The target is a HAD family hydrolase from Streptomyces.

Target sequence: MAGAKVALQAVHKHENWVATTVTGNLKPNALLKLAAFKLDPYLDTEIGGYASDDDHRPALVRVAQKRAQAKHGTAFTRTNTVIIGDSLEDVRTGLEGGAAVIGVPSGKTSSRDLKEAGADVVLQNLEDVRQLLDAITSLAA

Starting minibinder sequence: MFEELKSKNIDYEKLSEDDKILLRIYYETFGEEDRKAFDDGVKKFLEGDKKEKEEFVSYVMDKVIFGGSWLFIILKKN

Predicted structure:
């Protein structure tokens, strides 16, 4: 998904937002991969969800929300959690897990497919930082 | 992956640590589905110009991180 690294850098600069990840990787492997792509400076990996936490991806979203609550003292629900995904499974994970969803089409999944699956916003890619930040802002209830 | 790189006259142990890690991630993700595509990717990464290397790294990142079972979550604290 084009512009993803630039997008994470821009989100990281926002004073009231924190980015993290959920993944089917064990935490040591996840950290190794993030470092290999130089993404780790832009993520709080301490509040992420990892393979040892649950094998159900929507449950990992809730794990990340609970860890973020413990760290920051604020409840995190669909009203203040946004995910970015490029597949129908990503959209369903966000909806089932309790997050608003920004969909980004891929070669396998169209903008229409993402919208029909329930993505709250669809962006063609992540290269337009202003557009992305506006979308994240608009999804706050 | 050692054996496959050695058969192409590539000395894995002389690669930088960053390159070793990237190639291992690439092999674990793609190495068994299409051997020719895998070999072409390794060649592009190790022998390509700066643009070709960046395109390869971006491609692997996209497939491993953004196109896989990874989700990026933005938590709005206020």
């Amino acid at each position: 998904m084009a512009g993803a690294k630039v997008a994470l850098q821009a989100v990281h600069k926002h004073e009231n937002w924190v980015a993290t990840t959920v993944t089917g990787n064990l935490k040591p492997n996840a950290l190794l991969k993030l470092a290999a792509f130089k993404l780790d400076p832009y993520l709080d990996t301490e509040i992420g969800g990892y393979a040892s936490d649950d094998d159900h991806r929507p449950a990992l979203v809730r794990v990340a929300q609970k860890r973020a609550q413990a760290k920051h003292g604020t409840a995190f629900t669909r009203t203040n959690t946004v995910i970015i995904g490029d597949s129908l499974e990503d959209v369903r994970t966000g909806l089932e897990g309790g997050a608003a969803v920004i969909g980004v089409p891929s070669g396998k999944t169209s903008s229409r497919d993402l919208k029909e699956a329930g993505a709250d916003v669809v962006l063609q890619n992540l290269e337009d930082v202003r557009q992305l930040l506006d979308a994240i802002t608009s999804l706050a209830a | 992956m050692f054996e496959e790189l050695k058969s192409k006259n590539i000395d894995y142990e002389k690669l930088s640590e960053d390159d070793k890690i990237l190639l291992r991630i690439y092999y674990e993700t793609f190495g068994e589905e299409d051997r020719k595509a895998f070999d072409d990717g390794v060649k592009k990464f190790l022998e390509g110009d700066k643009k070709e290397k960046e395109e390869f790294v971006s491609y692997v990142m996209d497939k491993v991180i953004f196109g896989g079972s990874w989700l990026f979550i933005i938590l709005k604290k206020n």

All structures here are modeled, and every effect on binding is a prediction drawn from them, not a measurement.

The first variant combines p.Val60Met, p.Phe72Gln and p.Leu75Asn in the binder and is computed to be strongly unfavorable. In the starting design, the binder's helical Val60 touches target Phe37. Its Phe72 and Leu75 lie on a strand that pairs with target strands, Phe72 against target Leu8, Thr21 and Leu43, and Leu75 against target Val18, Phe76 and Thr81. The variant has no reliable bound model. Polar amides may suit these largely nonpolar sites poorly, but no mutation can be singled out.

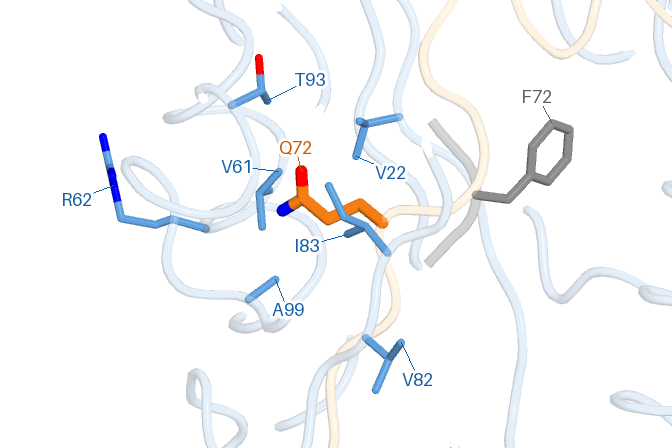
The p.Phe72Gln mutation, laid onto the earlier pose near target Val22, Val61 and Ile83, with the old side chain gray, the new one orange and target residues blue. The close-ups each come from a single predicted structure, whose polar contacts are dashed; the text follows the consensus of the predictions, so the two can differ.

Together, p.Phe66Thr, p.Trp70Tyr and p.Leu75Trp are heavily disfavored by the calculation. Binder Phe66 ordinarily meets target Met1, Ala4 and Leu8, while Trp70, on the binder's strand, sits among target Thr21, Thr23, Asn25, Ala30, Lys33 and Leu34. Shrinking these aromatics or crowding position 75 could be responsible, though the pose is too uncertain to tell.

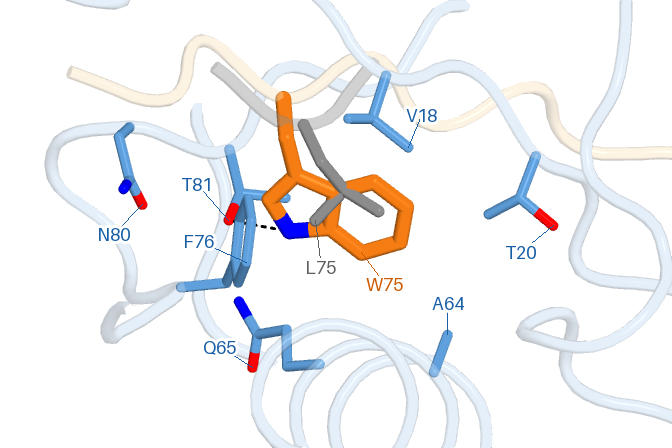
The p.Leu75Trp mutation near target Val18, Phe76 and Thr81.

The loop mutation p.Ser69Val is computed to be unfavorable. Both serine and valine only graze target Val22 and Thr23, but binder Ile21 and Ile25 lose contact with target Leu32, and binder Leu71 with target Arg57. A branched nonpolar residue may fit this loop less well, shifting contacts farther away.

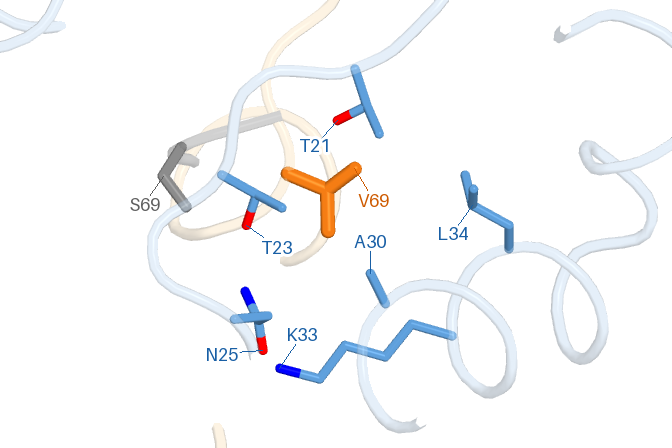
The p.Ser69Val mutation near target Thr23 and Asn25, with the old binder laid onto the new pose.

With p.Val57Met, in a binder helix, the calculation shows essentially no change. Methionine rests against target Phe37 as valine does, although binder Ile25 loses touch with that ring. The longer chain finds no new partner, so the starting sequence remains the working design.

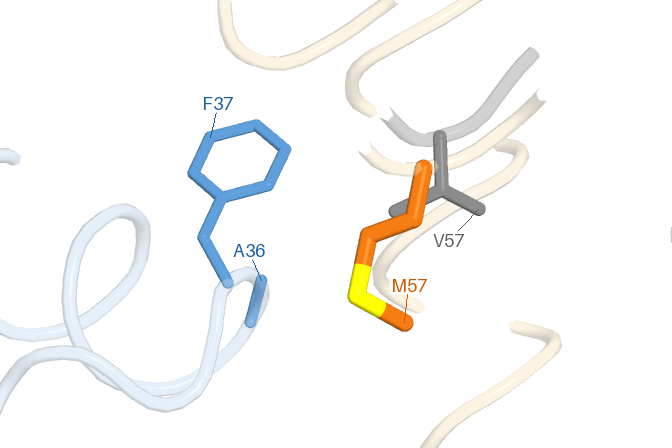
The p.Val57Met mutation beside target Ala36 and Phe37.

A variant carrying p.Ile25Tyr, p.Leu75Tyr and p.Asn78Asp is strongly disfavored by the calculation. In the working design, helical Ile25 contacts target Leu32, Lys33 and Phe37, and the binder's terminal Asn78 hydrogen-bonds to target Asn16. Bulky rings replace aliphatic side chains and an amide becomes an acid, but without a dependable pose their effects cannot be separated.

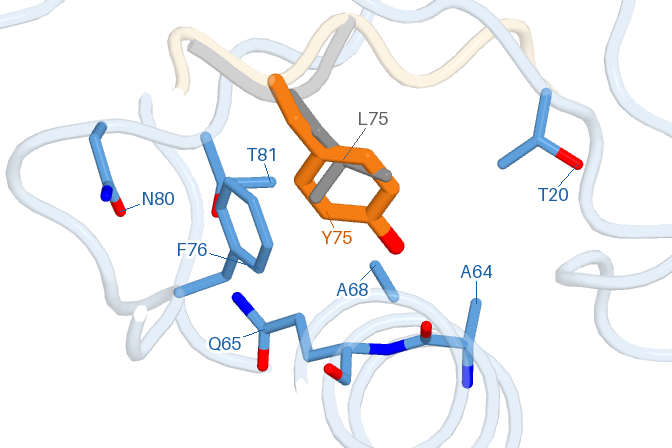
The p.Leu75Tyr mutation near target Ala68, Phe76 and Thr81.

On the binder's strand, p.Ile73Thr is computed to be unfavorable. Isoleucine packs against target Val22, Val61 and Ile83. Threonine keeps the backbone hydrogen bond to target Thr20 and touches Thr20 and Ile83, but reaches neither valine. A shorter, more polar side chain probably underfills this hydrophobic site.

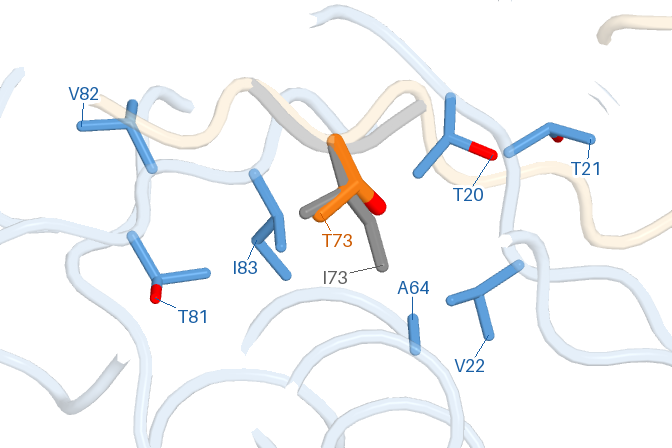
The p.Ile73Thr mutation among target Thr20, Val22 and Ile83.

The calculation favors the combination of p.Trp70Phe, p.Ile73Met and p.Lys77Ile, which becomes the working design. Binder Phe70 retains all of the tryptophan's partners. Binder Met73 gives up target Val22, keeps Val61 and Ile83, and adds packing with Thr20, Ala64, Gln65 and Thr81. Just beyond the strand, binder Ile77 adds target Phe76 to the lysine's contacts with Asn16, Val18 and His72. Broader nonpolar packing is a plausible explanation, though the credit belongs to the set.

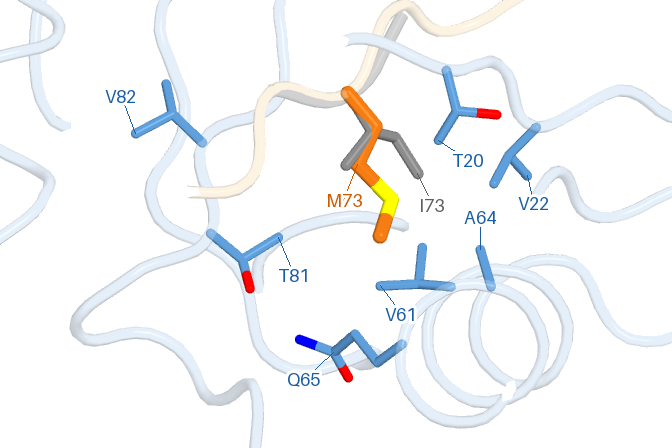
The p.Ile73Met mutation among target Thr20, Val61, Ala64 and Gln65.

Next comes p.Phe70Pro, computed to be strongly unfavorable. No credible complex emerges. Proline removes the ring lying against target Ala30, Lys33 and Leu34, and its constrained backbone, which lacks an amide hydrogen, probably also distorts the beginning of the binder's strand.

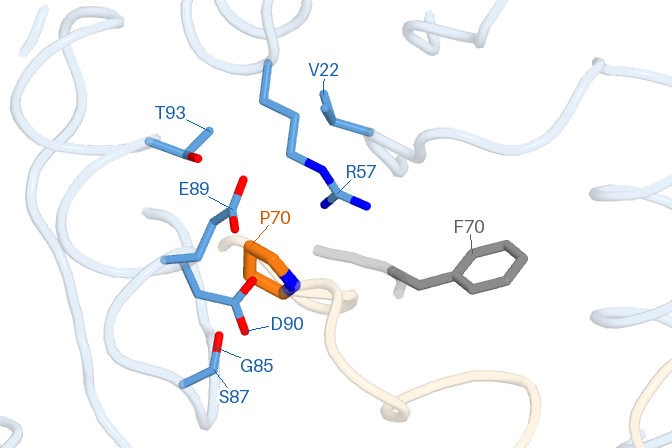
The p.Phe70Pro mutation laid onto the earlier pose, near target Val22, Arg57 and Asp90.

Combining p.Ile65Ala, p.Phe70Tyr and p.Leu75Met is also heavily disfavored by the calculation. The binder's helical Ile65 normally touches target Lys33, Phe37 and Leu39, a span alanine is unlikely to cover. Tyrosine adds a hydroxyl at the snug position 70, and methionine replaces a leucine now set against target Ala68, Phe76 and Thr81. The binder cannot be placed with confidence, leaving each contribution uncertain.

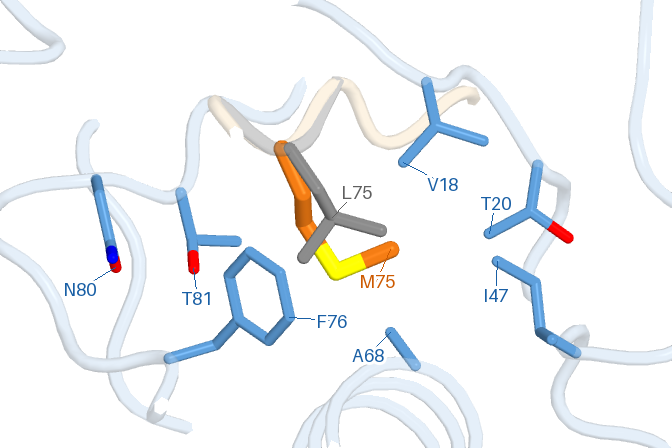
The p.Leu75Met mutation near target Ala68, Phe76 and Thr81.

For p.Phe70Asn, p.Phe72Tyr and p.Ile77Phe together, the computed effect is strongly unfavorable, again without a trustworthy pose. Asparagine removes the aromatic surface at binder position 70, tyrosine brings a hydroxyl toward target Leu8 and Leu43, and phenylalanine adds bulk near target Val18 and His72. Any of these could disturb the fit.

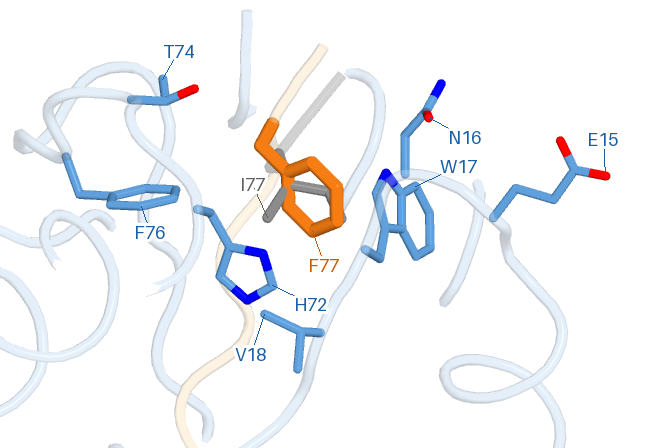
The p.Ile77Phe mutation near target Asn16, Val18 and His72.

The strand mutation p.Leu71Ala is computed to be roughly neutral and is not carried forward. Alanine keeps the contact with target Ile83 while losing Val22, Asp90 and Thr93. The backbone hydrogen bonds to target Thr21 and Val22 persist, and binder Ser69 gains one to target Asn25. This position seems to contribute more through its backbone than its side chain.

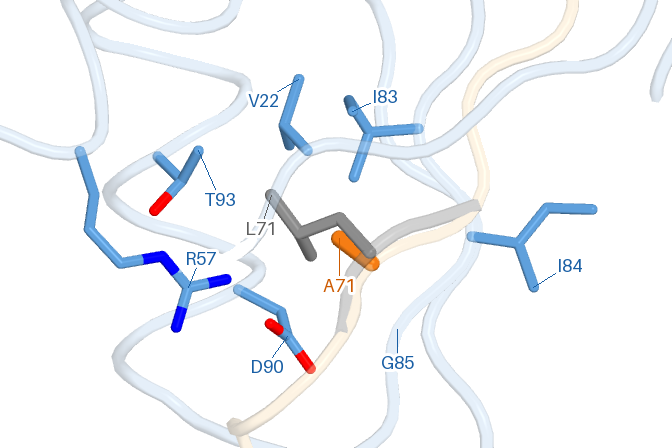
The p.Leu71Ala mutation near target Val22, Ile83, Asp90 and Thr93.

By itself, p.Phe70Arg is strongly disfavored by the calculation. The model no longer settles on a bound arrangement. A flexible, positively charged side chain is probably a poor substitute for a ring beside target Ala30, Leu34 and the like-charged Lys33.

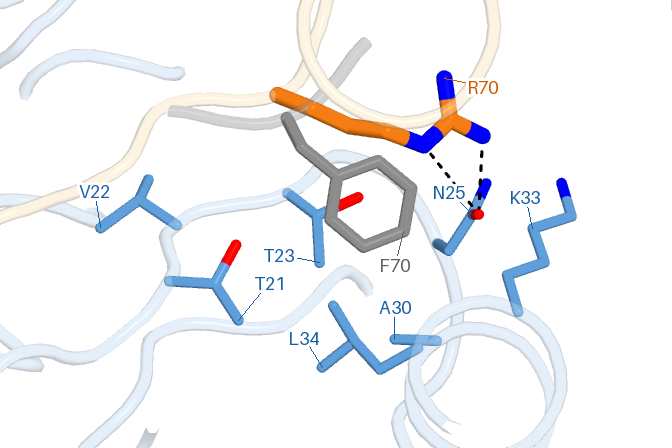
The p.Phe70Arg mutation among target Ala30, Lys33 and Leu34.

When p.Leu71Ala is joined by p.Leu75Asn and p.Lys76Arg, the result is computed to be unfavorable. Binder Asn75 hydrogen-bonds to target Thr81 and still touches Phe76, but loses Ala68. Binder Arg76 keeps the lysine's packing on target Trp17 and Ala140, while its side-chain hydrogen bond moves from the backbone of Ala141 to that of Ala140. Since the alanine alone is neutral, suspicion falls on the other mutations, perhaps on placing an amide in a nonpolar site.

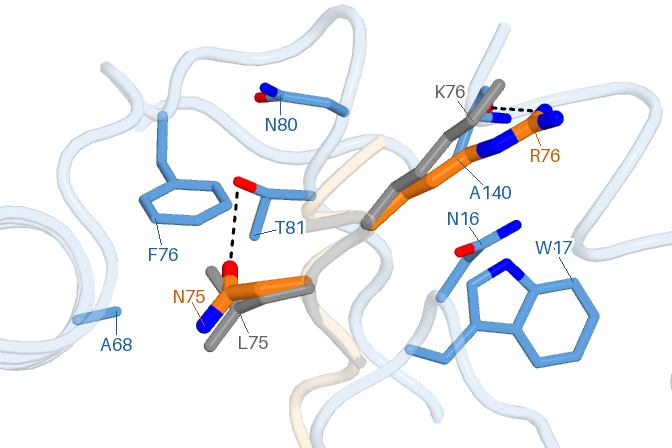
The p.Leu75Asn and p.Lys76Arg mutations near target Trp17, Phe76, Thr81 and Ala140.

The conservative mutation p.Ile65Val is disfavored by the calculation. Valine holds on to target Phe37 but no longer reaches Lys33 or Leu39, and binder Gly67 and Gly68 lose backbone hydrogen bonds to target Asp86. Isoleucine's extra carbon appears to help seat both the helix and the loop that follows.

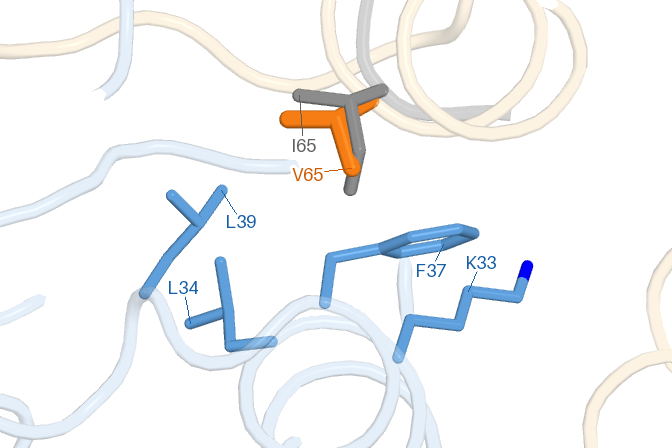
The p.Ile65Val mutation beside target Lys33, Phe37 and Leu39.

In that loop, p.Ser69Asp is computed to be favorable and joins the working design. Aspartate keeps the serine's backbone hydrogen bond to target Thr23, adds a bond to the backbone of target Gly24, and forms a salt bridge with target Arg57. Some neighboring loop bonds are lost, while binder Ile65 gains target Leu34. Unlike valine at this position, a short carboxylate appears to complement the polar surroundings.

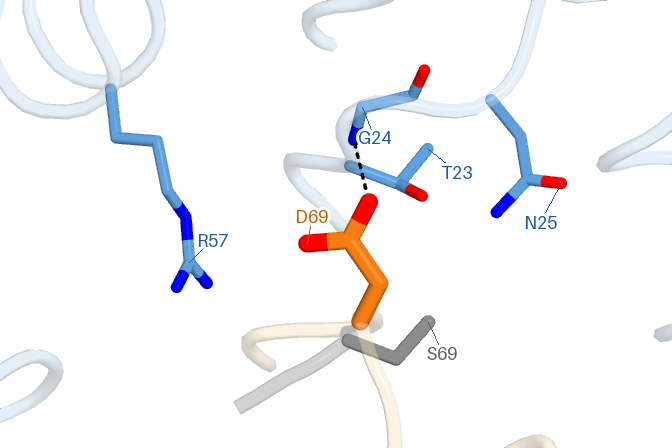
The p.Ser69Asp mutation near target Thr23, Gly24, Asn25 and Arg57.

The calculation strongly disfavors the set p.Ile65Thr, p.Asp69Glu and p.Phe72Tyr. Binder Thr65 merely brushes target Leu39, abandoning Lys33, Leu34 and Phe37. Binder Glu69 exchanges target Gly24 and Arg57 for a hydrogen bond to Asn25 and a salt bridge with Lys33, while binder Tyr72 keeps the phenylalanine's contacts. The loss at position 65 echoes the valine result and is a likely contributor, though it is not isolated.

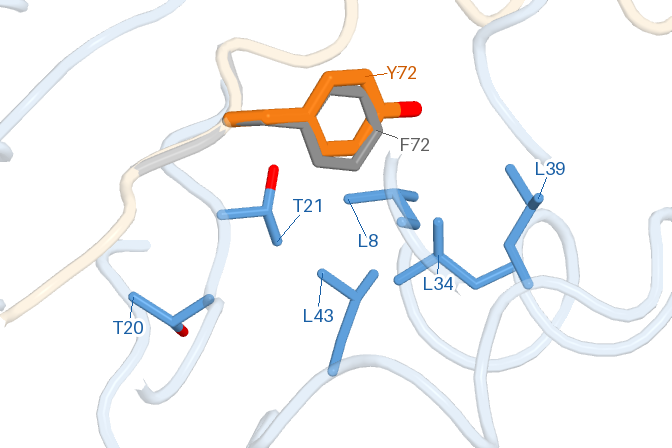
The p.Phe72Tyr mutation among target Leu8, Thr21 and Leu43.

A variant with p.Val60Leu, p.Ile74Val and p.Lys76Arg is favored by the calculation and becomes the working design. Binder Leu60 stays on target Phe37, and binder Leu22 gains target Ala36. On the strand, Val74 retains target Val11, Trp17 and Ile136 but loses Ile84, and Arg76 again bonds to the backbone of target Ala140. These modest shifts do not clearly explain the gain.

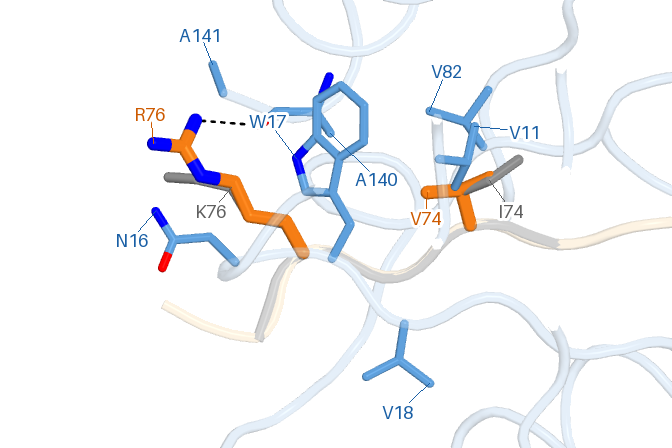
The p.Ile74Val and p.Lys76Arg mutations near target Val11, Trp17 and Ala140.

This last working design is the best overall, with a confidently modeled interface, and is computed to be far more favorable than the start. It carries p.Val60Leu, p.Ser69Asp, p.Trp70Phe, p.Ile73Met, p.Ile74Val, p.Lys76Arg and p.Lys77Ile.

Final minibinder sequence: MFEELKSKNIDYEKLSEDDKILLRIYYETFGEEDRKAFDDGVKKFLEGDKKEKEEFVSYLMDKVIFGGDFLFMVLRIN

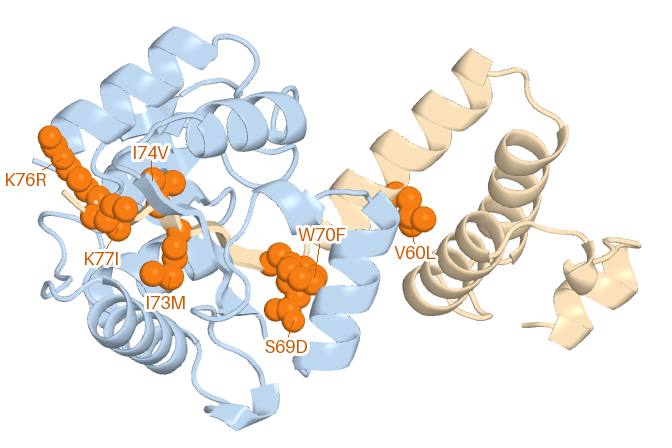
The final complex, with the target pale blue, the binder pale orange and the side chains that differ from the start as orange spheres.

Against this target, the predictions favor a binder strand whose backbone pairs with target Asn16 to Val22 on one side and Asn80 to Ile84 on the other, held by mostly nonpolar side chains. The best-scoring pattern has phenylalanine at binder positions 70 and 72, methionine at 73, valine at 74, leucine at 75, arginine at 76 and isoleucine at 77, although several of these arrive only in combination. Position 71 tolerates alanine.

The predictions also favor aliphatic residues on the binder's helices around target Phe37, above all isoleucine at 65, with valine or methionine serving equally at 57. Loop position 69 prefers aspartate. In the final model it hydrogen-bonds to target Thr23, Gly24 and Asn25 without the Arg57 salt bridge, so that ion pair may not be essential.

The clearest things to avoid are proline or arginine at binder position 70, threonine at 73, valine at 69 and a shorter side chain at 65. Tyrosine at 70 and every replacement tried at 72 and 75 are also suspect, but they occur only alongside other mutations.